# Side-chain changes in a minibinder against a Psychrobacter VRR-NUC domain-containing protein

The target was a VRR-NUC domain-containing protein from Psychrobacter.

Target sequence: MPAKSEDDIQISIIKWAVLQKYKGRTLDYYIVHVPNGGYRKGREGAKLKRMGVQAGYPDLILDIPKGGYHGLRIELKKPKGSVTRDNQKQRIAALIDEGYYAEVCKGFQDTTQTIKRYMAGELLITDKQGEYCD

Starting binder sequence: QEFGINEDAVKLLKEFKDIIEAYVDGGEKAQKKARKKFLKEFLERHPDSPDNSEDGRKFLFEVLVLALVYQREAAAQ

Co-folded model of the target and the binder:
């Protein structure tokens, strides 16, 4: 059986977000996908770059301030064999410096647990400043 | 509570539980039958739902499948 792709994991996270509610809305209302993936050749790729697509920006934006942070940014990775690229690390560090919580999350369970802890105000910015285990 | 479980999804899972269980517990033929049955019955029972587009009903079905799996995992702990 083929392993789940990052896209499949992300779709599962969105389904999970529908099973959560925040202030009368399902949680997926507050989650935005940043379309930074895919093949970027030719005129379409050049246009997207001129429109402001930013390489290395985290895949998921959660637009809810909690625990003193301005919001949550998630770089989603498969649970094994994934590597965080330098531009992703630099973008995460810059977001943390600006008061966002930003993290690499590996797989469905890591991501949903991180979102739950963030929503509970239980994450500390100093515990996540650029330190990633892989 | 400001953040918590989506109780509307819990109610829908209870309403369609037999169909969702048939999908989760069945093989490929049972899965196709359960999905088709859900899509028809949801439209019939909830005609004014904002989820009634064809793609919306398909996505809602998938959400309820995940909900049952999650519920069973919680009960097993």

All structures and binding effects described here were computed, not measured.

## F3E

The starting design served as the current lead. Its strand residue F3, which packed against target Q20, Y22, L27 and M119, was changed to glutamate. The modeled complex suggested that F3E greatly loosened binding. The variant had no reliable placement on the target, probably because a charged carboxylate suited this largely hydrophobic patch poorly.

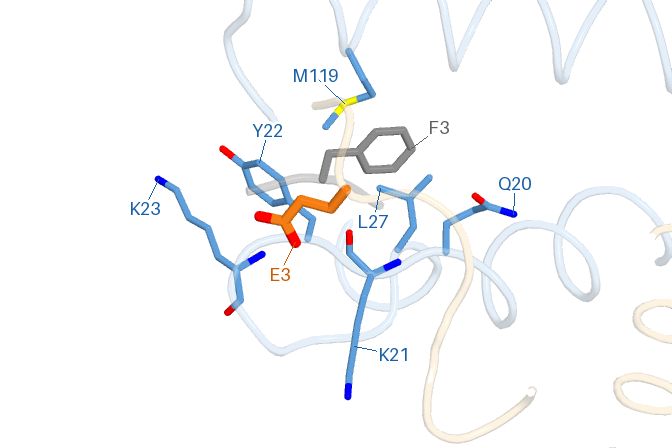
F3E laid onto the earlier design's pose, with the old side chain gray, the new one orange, and target residues including Q20, Y22, L27 and M119 blue. Here and below, any dashes link polar atoms that lie close in one sampled model; some don't hold up in repeat predictions, and the text doesn't count them.

## N6T

Binder loop residue N6 hydrogen-bonded to the backbone of target V18, shared a main-chain hydrogen bond with L19, and packed against L19, Q20 and K21. Introducing N6T sharply decreased predicted affinity. No dependable binding mode emerged. Threonine is polar, but its shorter, branched side chain probably could not reproduce the reach of the asparagine amide.

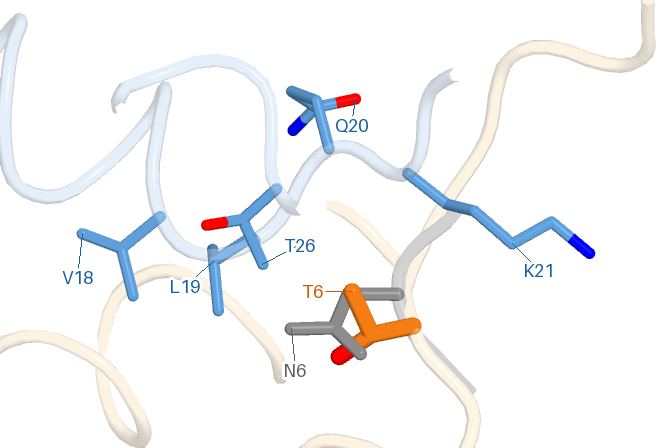
N6T beside target V18, L19, Q20 and K21.

## V63Q

V63, in the binder's third helix, rested against target K15, V18 and L19. Taken on its own, V63Q appeared to disfavor binding strongly in the prediction. The resulting complex was uncertain. A longer, polar side chain was probably hard to bury where valine had met nonpolar groups on the target helix.

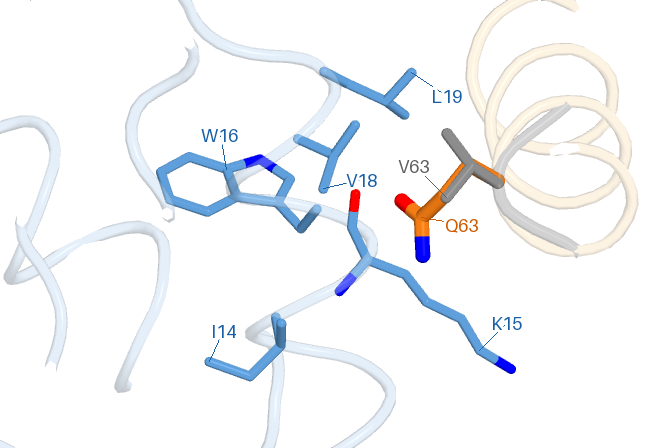
V63Q laid onto the earlier design's pose, near target K15, V18 and L19.

## E2R

Binder loop residue E2 lay against target Y22, made a main-chain hydrogen bond with K23 and formed a salt bridge with K66. The predicted affinity of the E2R variant, set against the current lead, came out far behind. Its contacts could not be assigned, but reversing the charge would be expected to replace attraction to target K66 with repulsion.

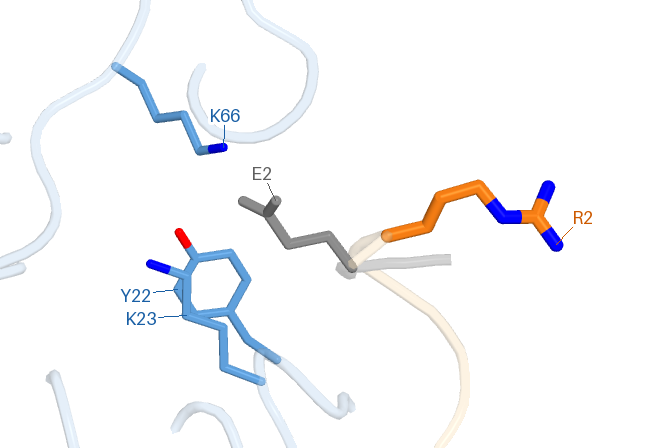
E2R with target Y22, K23 and K66.

## E62A

E62, in the binder's third helix, both packed against target K15 and formed a salt bridge with it. The E62A variant was predicted to engage the target much less strongly than the current lead did. It found no convincing bound position, plausibly because alanine offered neither the charge nor the length to hold that lysine.

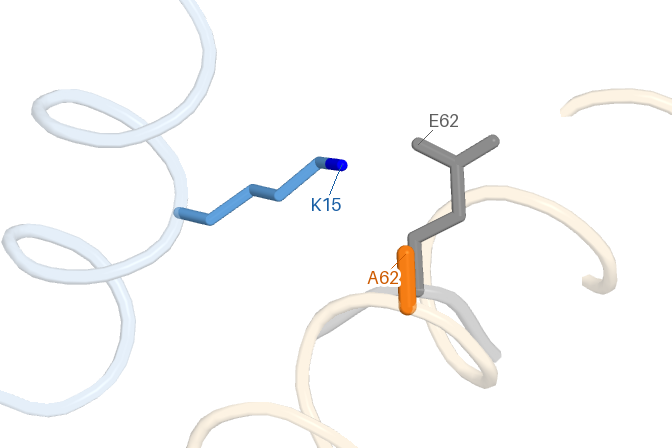
E62A beside target K15.

## E2Y

Tyrosine replaced binder E2, the neighbor of target Y22 and K23 and the charge partner of K66. Modeling suggested that E2Y loosened binding greatly relative to the current lead. The bound arrangement was unresolved. Any aromatic packing with target Y22 apparently could not make up for the lost salt bridge.

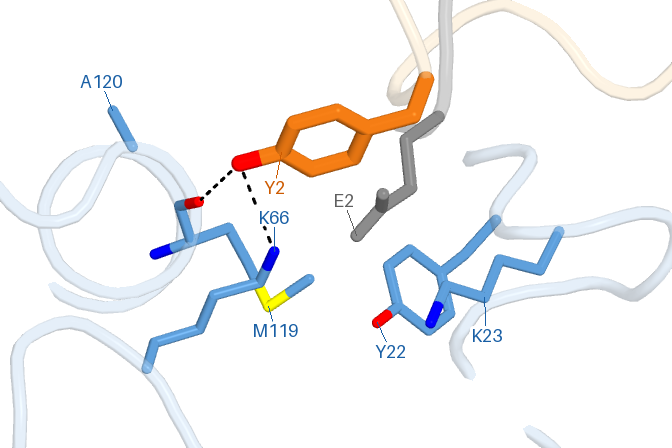
E2Y among target Y22, K23, K66, M119 and A120.

## F59V

F59, in the binder's third helix, lay against target K15 and V18. Introducing F59V decreased computed affinity. Valine kept no consistent contact with the target, which suggested that a hydrophobic side chain also needed enough reach here.

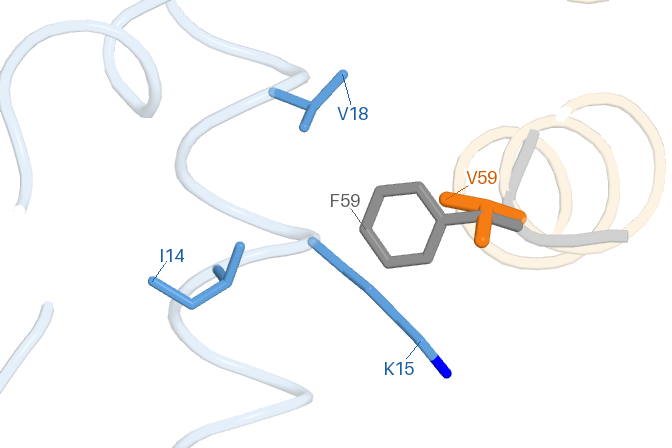
F59V near target I14, K15 and V18.

## F59I

Isoleucine was next substituted for binder F59, whose ring touched target K15 and V18. By itself, F59I appeared to disfavor binding in the model. Like valine, isoleucine made no lasting target contact. Neither branched side chain seemed able to supply the length and broad face of the ring.

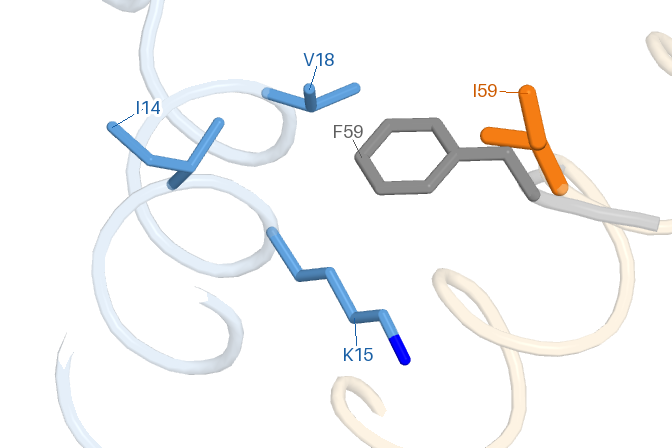
F59I near target I14, K15 and V18.

## E2F

Phenylalanine replaced binder E2 at its contacts with target Y22, K23 and K66. The computed affinity of the E2F variant fell far behind that of the current lead. No trustworthy complex was obtained. As with tyrosine, loss of the negative charge facing target K66 was a likely cause.

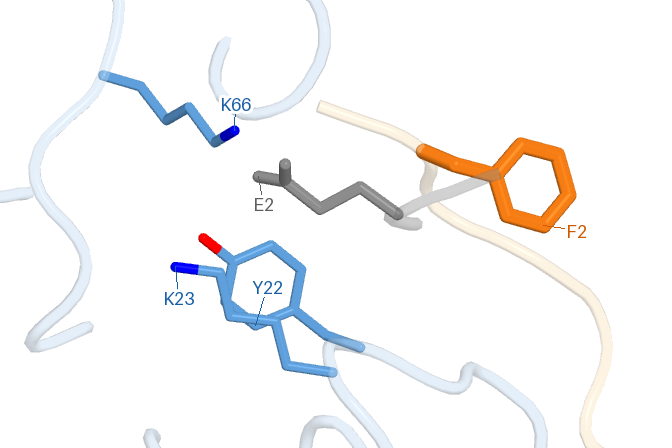
E2F with target Y22, K23 and K66.

## N6Y

Tyrosine took the place of binder N6, which nestled along target V18 through K21 and hydrogen-bonded to the backbone there. In the prediction, the N6Y variant engaged the target far less strongly than the current lead did. Its placement was uncertain, and the bulky ring probably could not fit where the compact amide had.

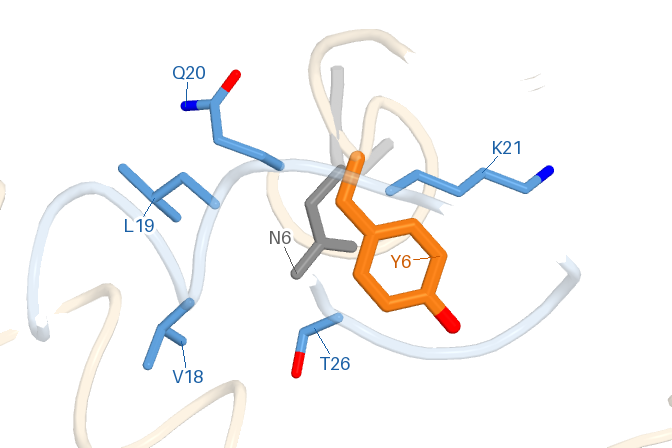
N6Y beside target V18 through K21 and T26.

## N6F

Binder N6, with its hydrogen bonds to target V18 and L19, was also changed to phenylalanine. The modeled complex suggested that N6F loosened binding severely. Again no clear binding mode emerged. Together, the threonine, tyrosine and phenylalanine variants implied that this site depended on the shape and hydrogen bonding of asparagine.

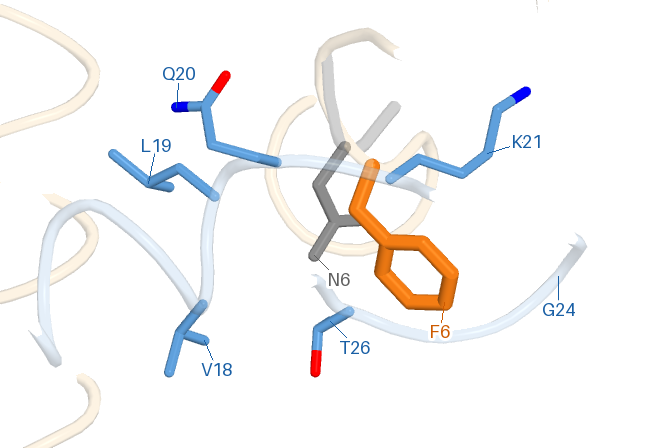
N6F beside target V18 through K21, G24 and T26.

## D8E

D8, in the binder's first helix, formed a salt bridge with target K21. Introducing D8E left predicted affinity essentially unchanged, and the current lead kept D8. Glutamate preserved the salt bridge, presumably because the flexible lysine could accommodate an extra methylene group in its partner.

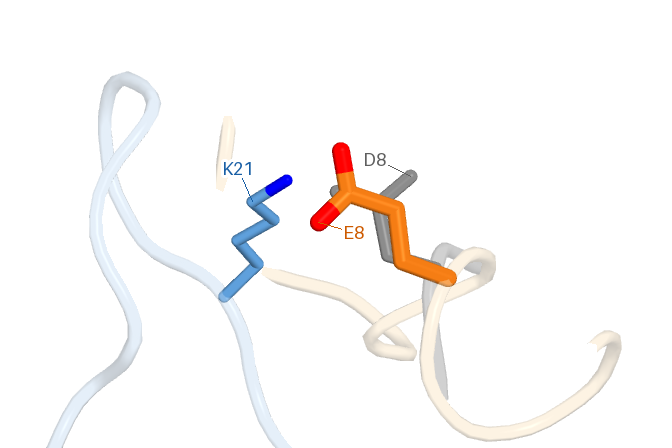
D8E beside target K21.

## E2H

Histidine replaced binder E2, which touched target Y22 and K23 and paired with K66. Taken alone, E2H appeared to disfavor modeled binding. Histidine only grazed target K21, Y22 and K23, and the salt bridge was gone, again pointing to a need for negative charge. The contacts did not explain why the penalty was smaller than for the other changes here.

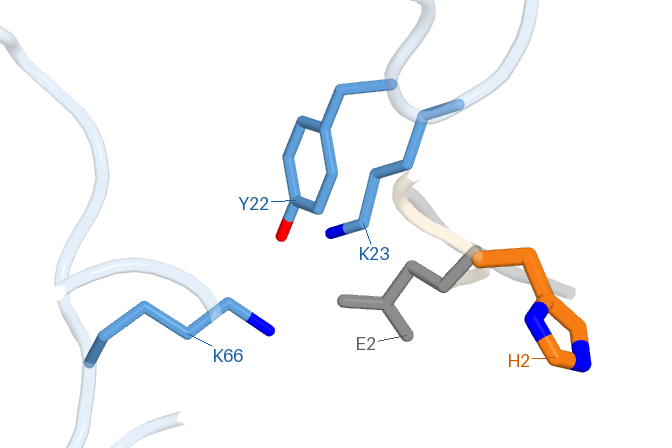
E2H with target Y22, K23 and K66.

## D8W

Binder D8, the salt-bridge partner of target K21, was changed to tryptophan. Set against the current lead, the predicted affinity of the D8W variant came out behind. The indole made no persistent target contact. Since glutamate had been tolerated, charge seemed to matter more here than exact length.

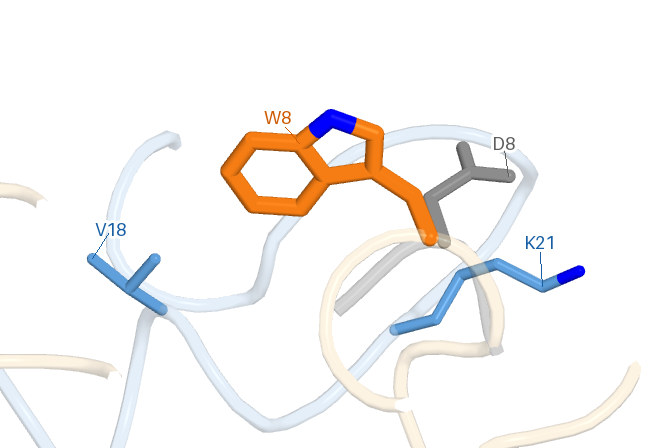
D8W near target V18 and K21.

## A9F

A9, in the binder's first helix, only brushed target L19. The A9F variant was computed to engage the target less strongly than the current lead did. It could not be positioned reliably, so the cause remained unclear, although the large ring may have crowded its surroundings.

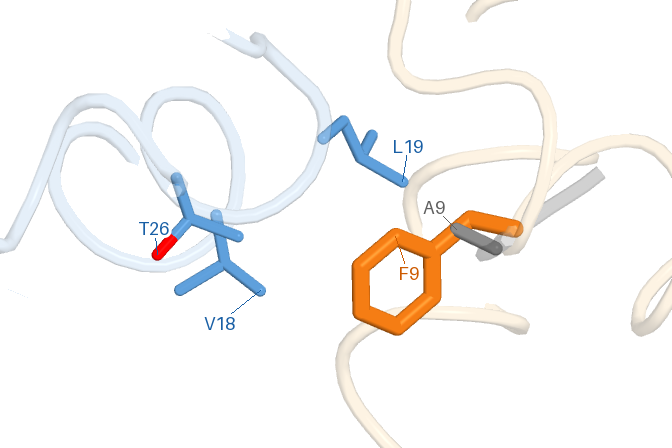
A9F near target V18, L19 and T26.

## A67I

A67, in the binder's third helix, packed its methyl group against target L19. Modeling suggested that A67I greatly loosened binding compared with the current lead, which was still the starting design. The variant lacked a well-defined bound arrangement. Isoleucine was probably too bulky for the space between the binder and target helices.

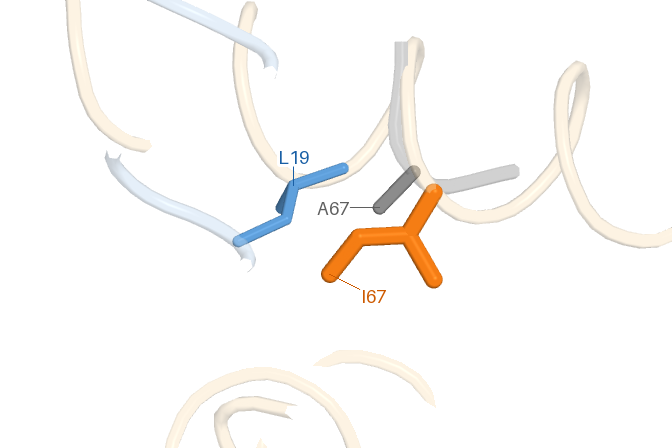
A67I beside target L19.

## A67G

Changing binder A67 to glycine removed the methyl group that rested on target L19. Introducing A67G increased predicted affinity, and this variant became the current lead. G67 made only glancing contact with L19, while binder Y70, originally hydrogen-bonded to target K116, now packed against target W16. Glycine usually costs helix stability, but here the smaller residue may have let the helix settle more favorably against the target. That reading also fitted the penalty for isoleucine.

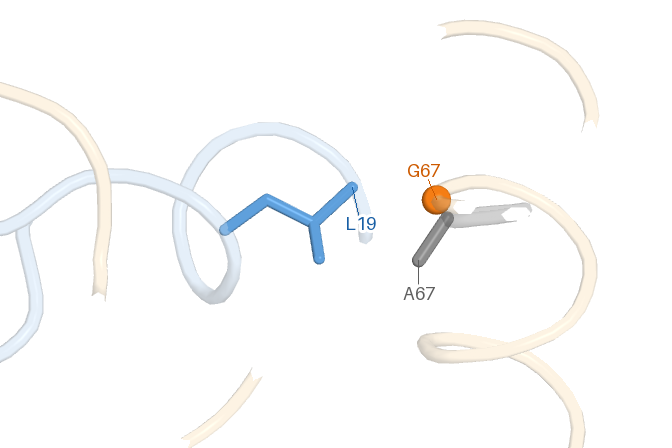
A67G beside target L19.

## Y70L

In the current lead carrying A67G, Y70 of the binder's third helix lay against target W16. Taken on its own, the further change Y70L appeared to favor binding strongly in the prediction, and it was kept. L70 packed against target F108 instead. A smaller, wholly nonpolar side chain probably fitted that aromatic surface better than tyrosine could. Because Y70L was examined only with G67 present, its effect in the starting design remained unknown.

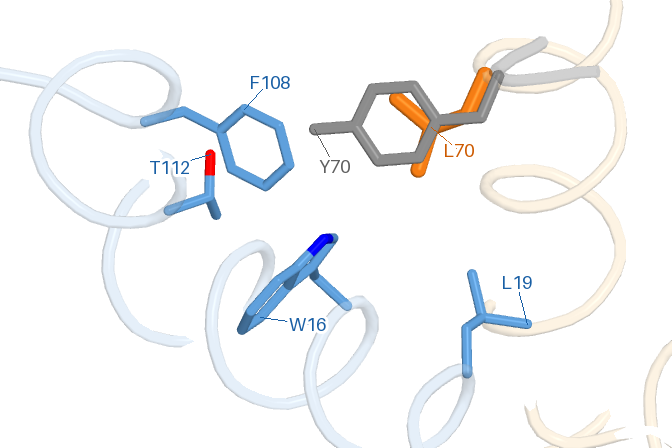
Y70L among target W16, L19, F108 and T112.

## A67G+Y70L

The best design overall carried A67G+Y70L. It was predicted to bind far better than the starting design, and its interface was modeled with confidence. Binder L66 retained its packing against target K15, W16 and L19 and also joined L70 against target F108.

Final binder sequence: QEFGINEDAVKLLKEFKDIIEAYVDGGEKAQKKARKKFLKEFLERHPDSPDNSEDGRKFLFEVLVLGLVLQREAAAQ

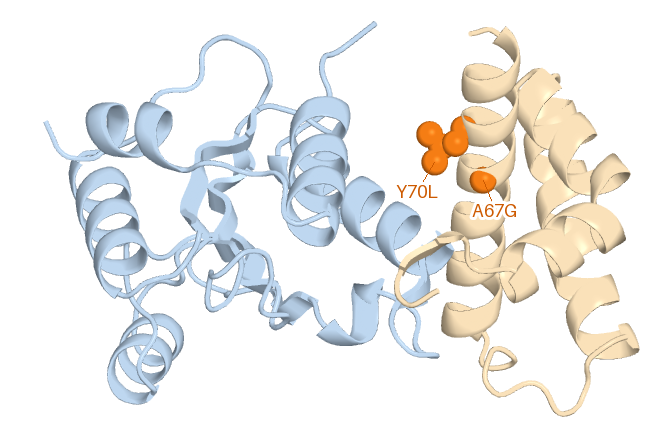
The whole final complex, with the target pale blue, the binder pale orange and the side chains changed by A67G+Y70L as orange spheres.

## What this target wants from a binder

Along the target's Q20 to Y22 strand, the predictions favored keeping the binder's N-terminal segment intact. Aromatic F3 covered the patch around target Y22, L27 and M119, G4 made a main-chain hydrogen bond with target K21, and the compact amide of N6 reached the target backbone. Acidic side chains were favored at binder positions 2, 8 and 62, facing target K66, K21 and K15, respectively. Either aspartate or glutamate served at position 8.

Against the target's helices, the predictions favored closely fitted nonpolar packing from the binder's third helix. This meant a phenyl ring at 59, valine at 63, the retained leucine at 66, glycine at 67, and leucine at 70 to meet target F108.

They disfavored removing those acidic groups, placing charged or polar side chains at binder positions 3 or 63, replacing N6, shortening F59, and adding bulk at positions 9 or 67.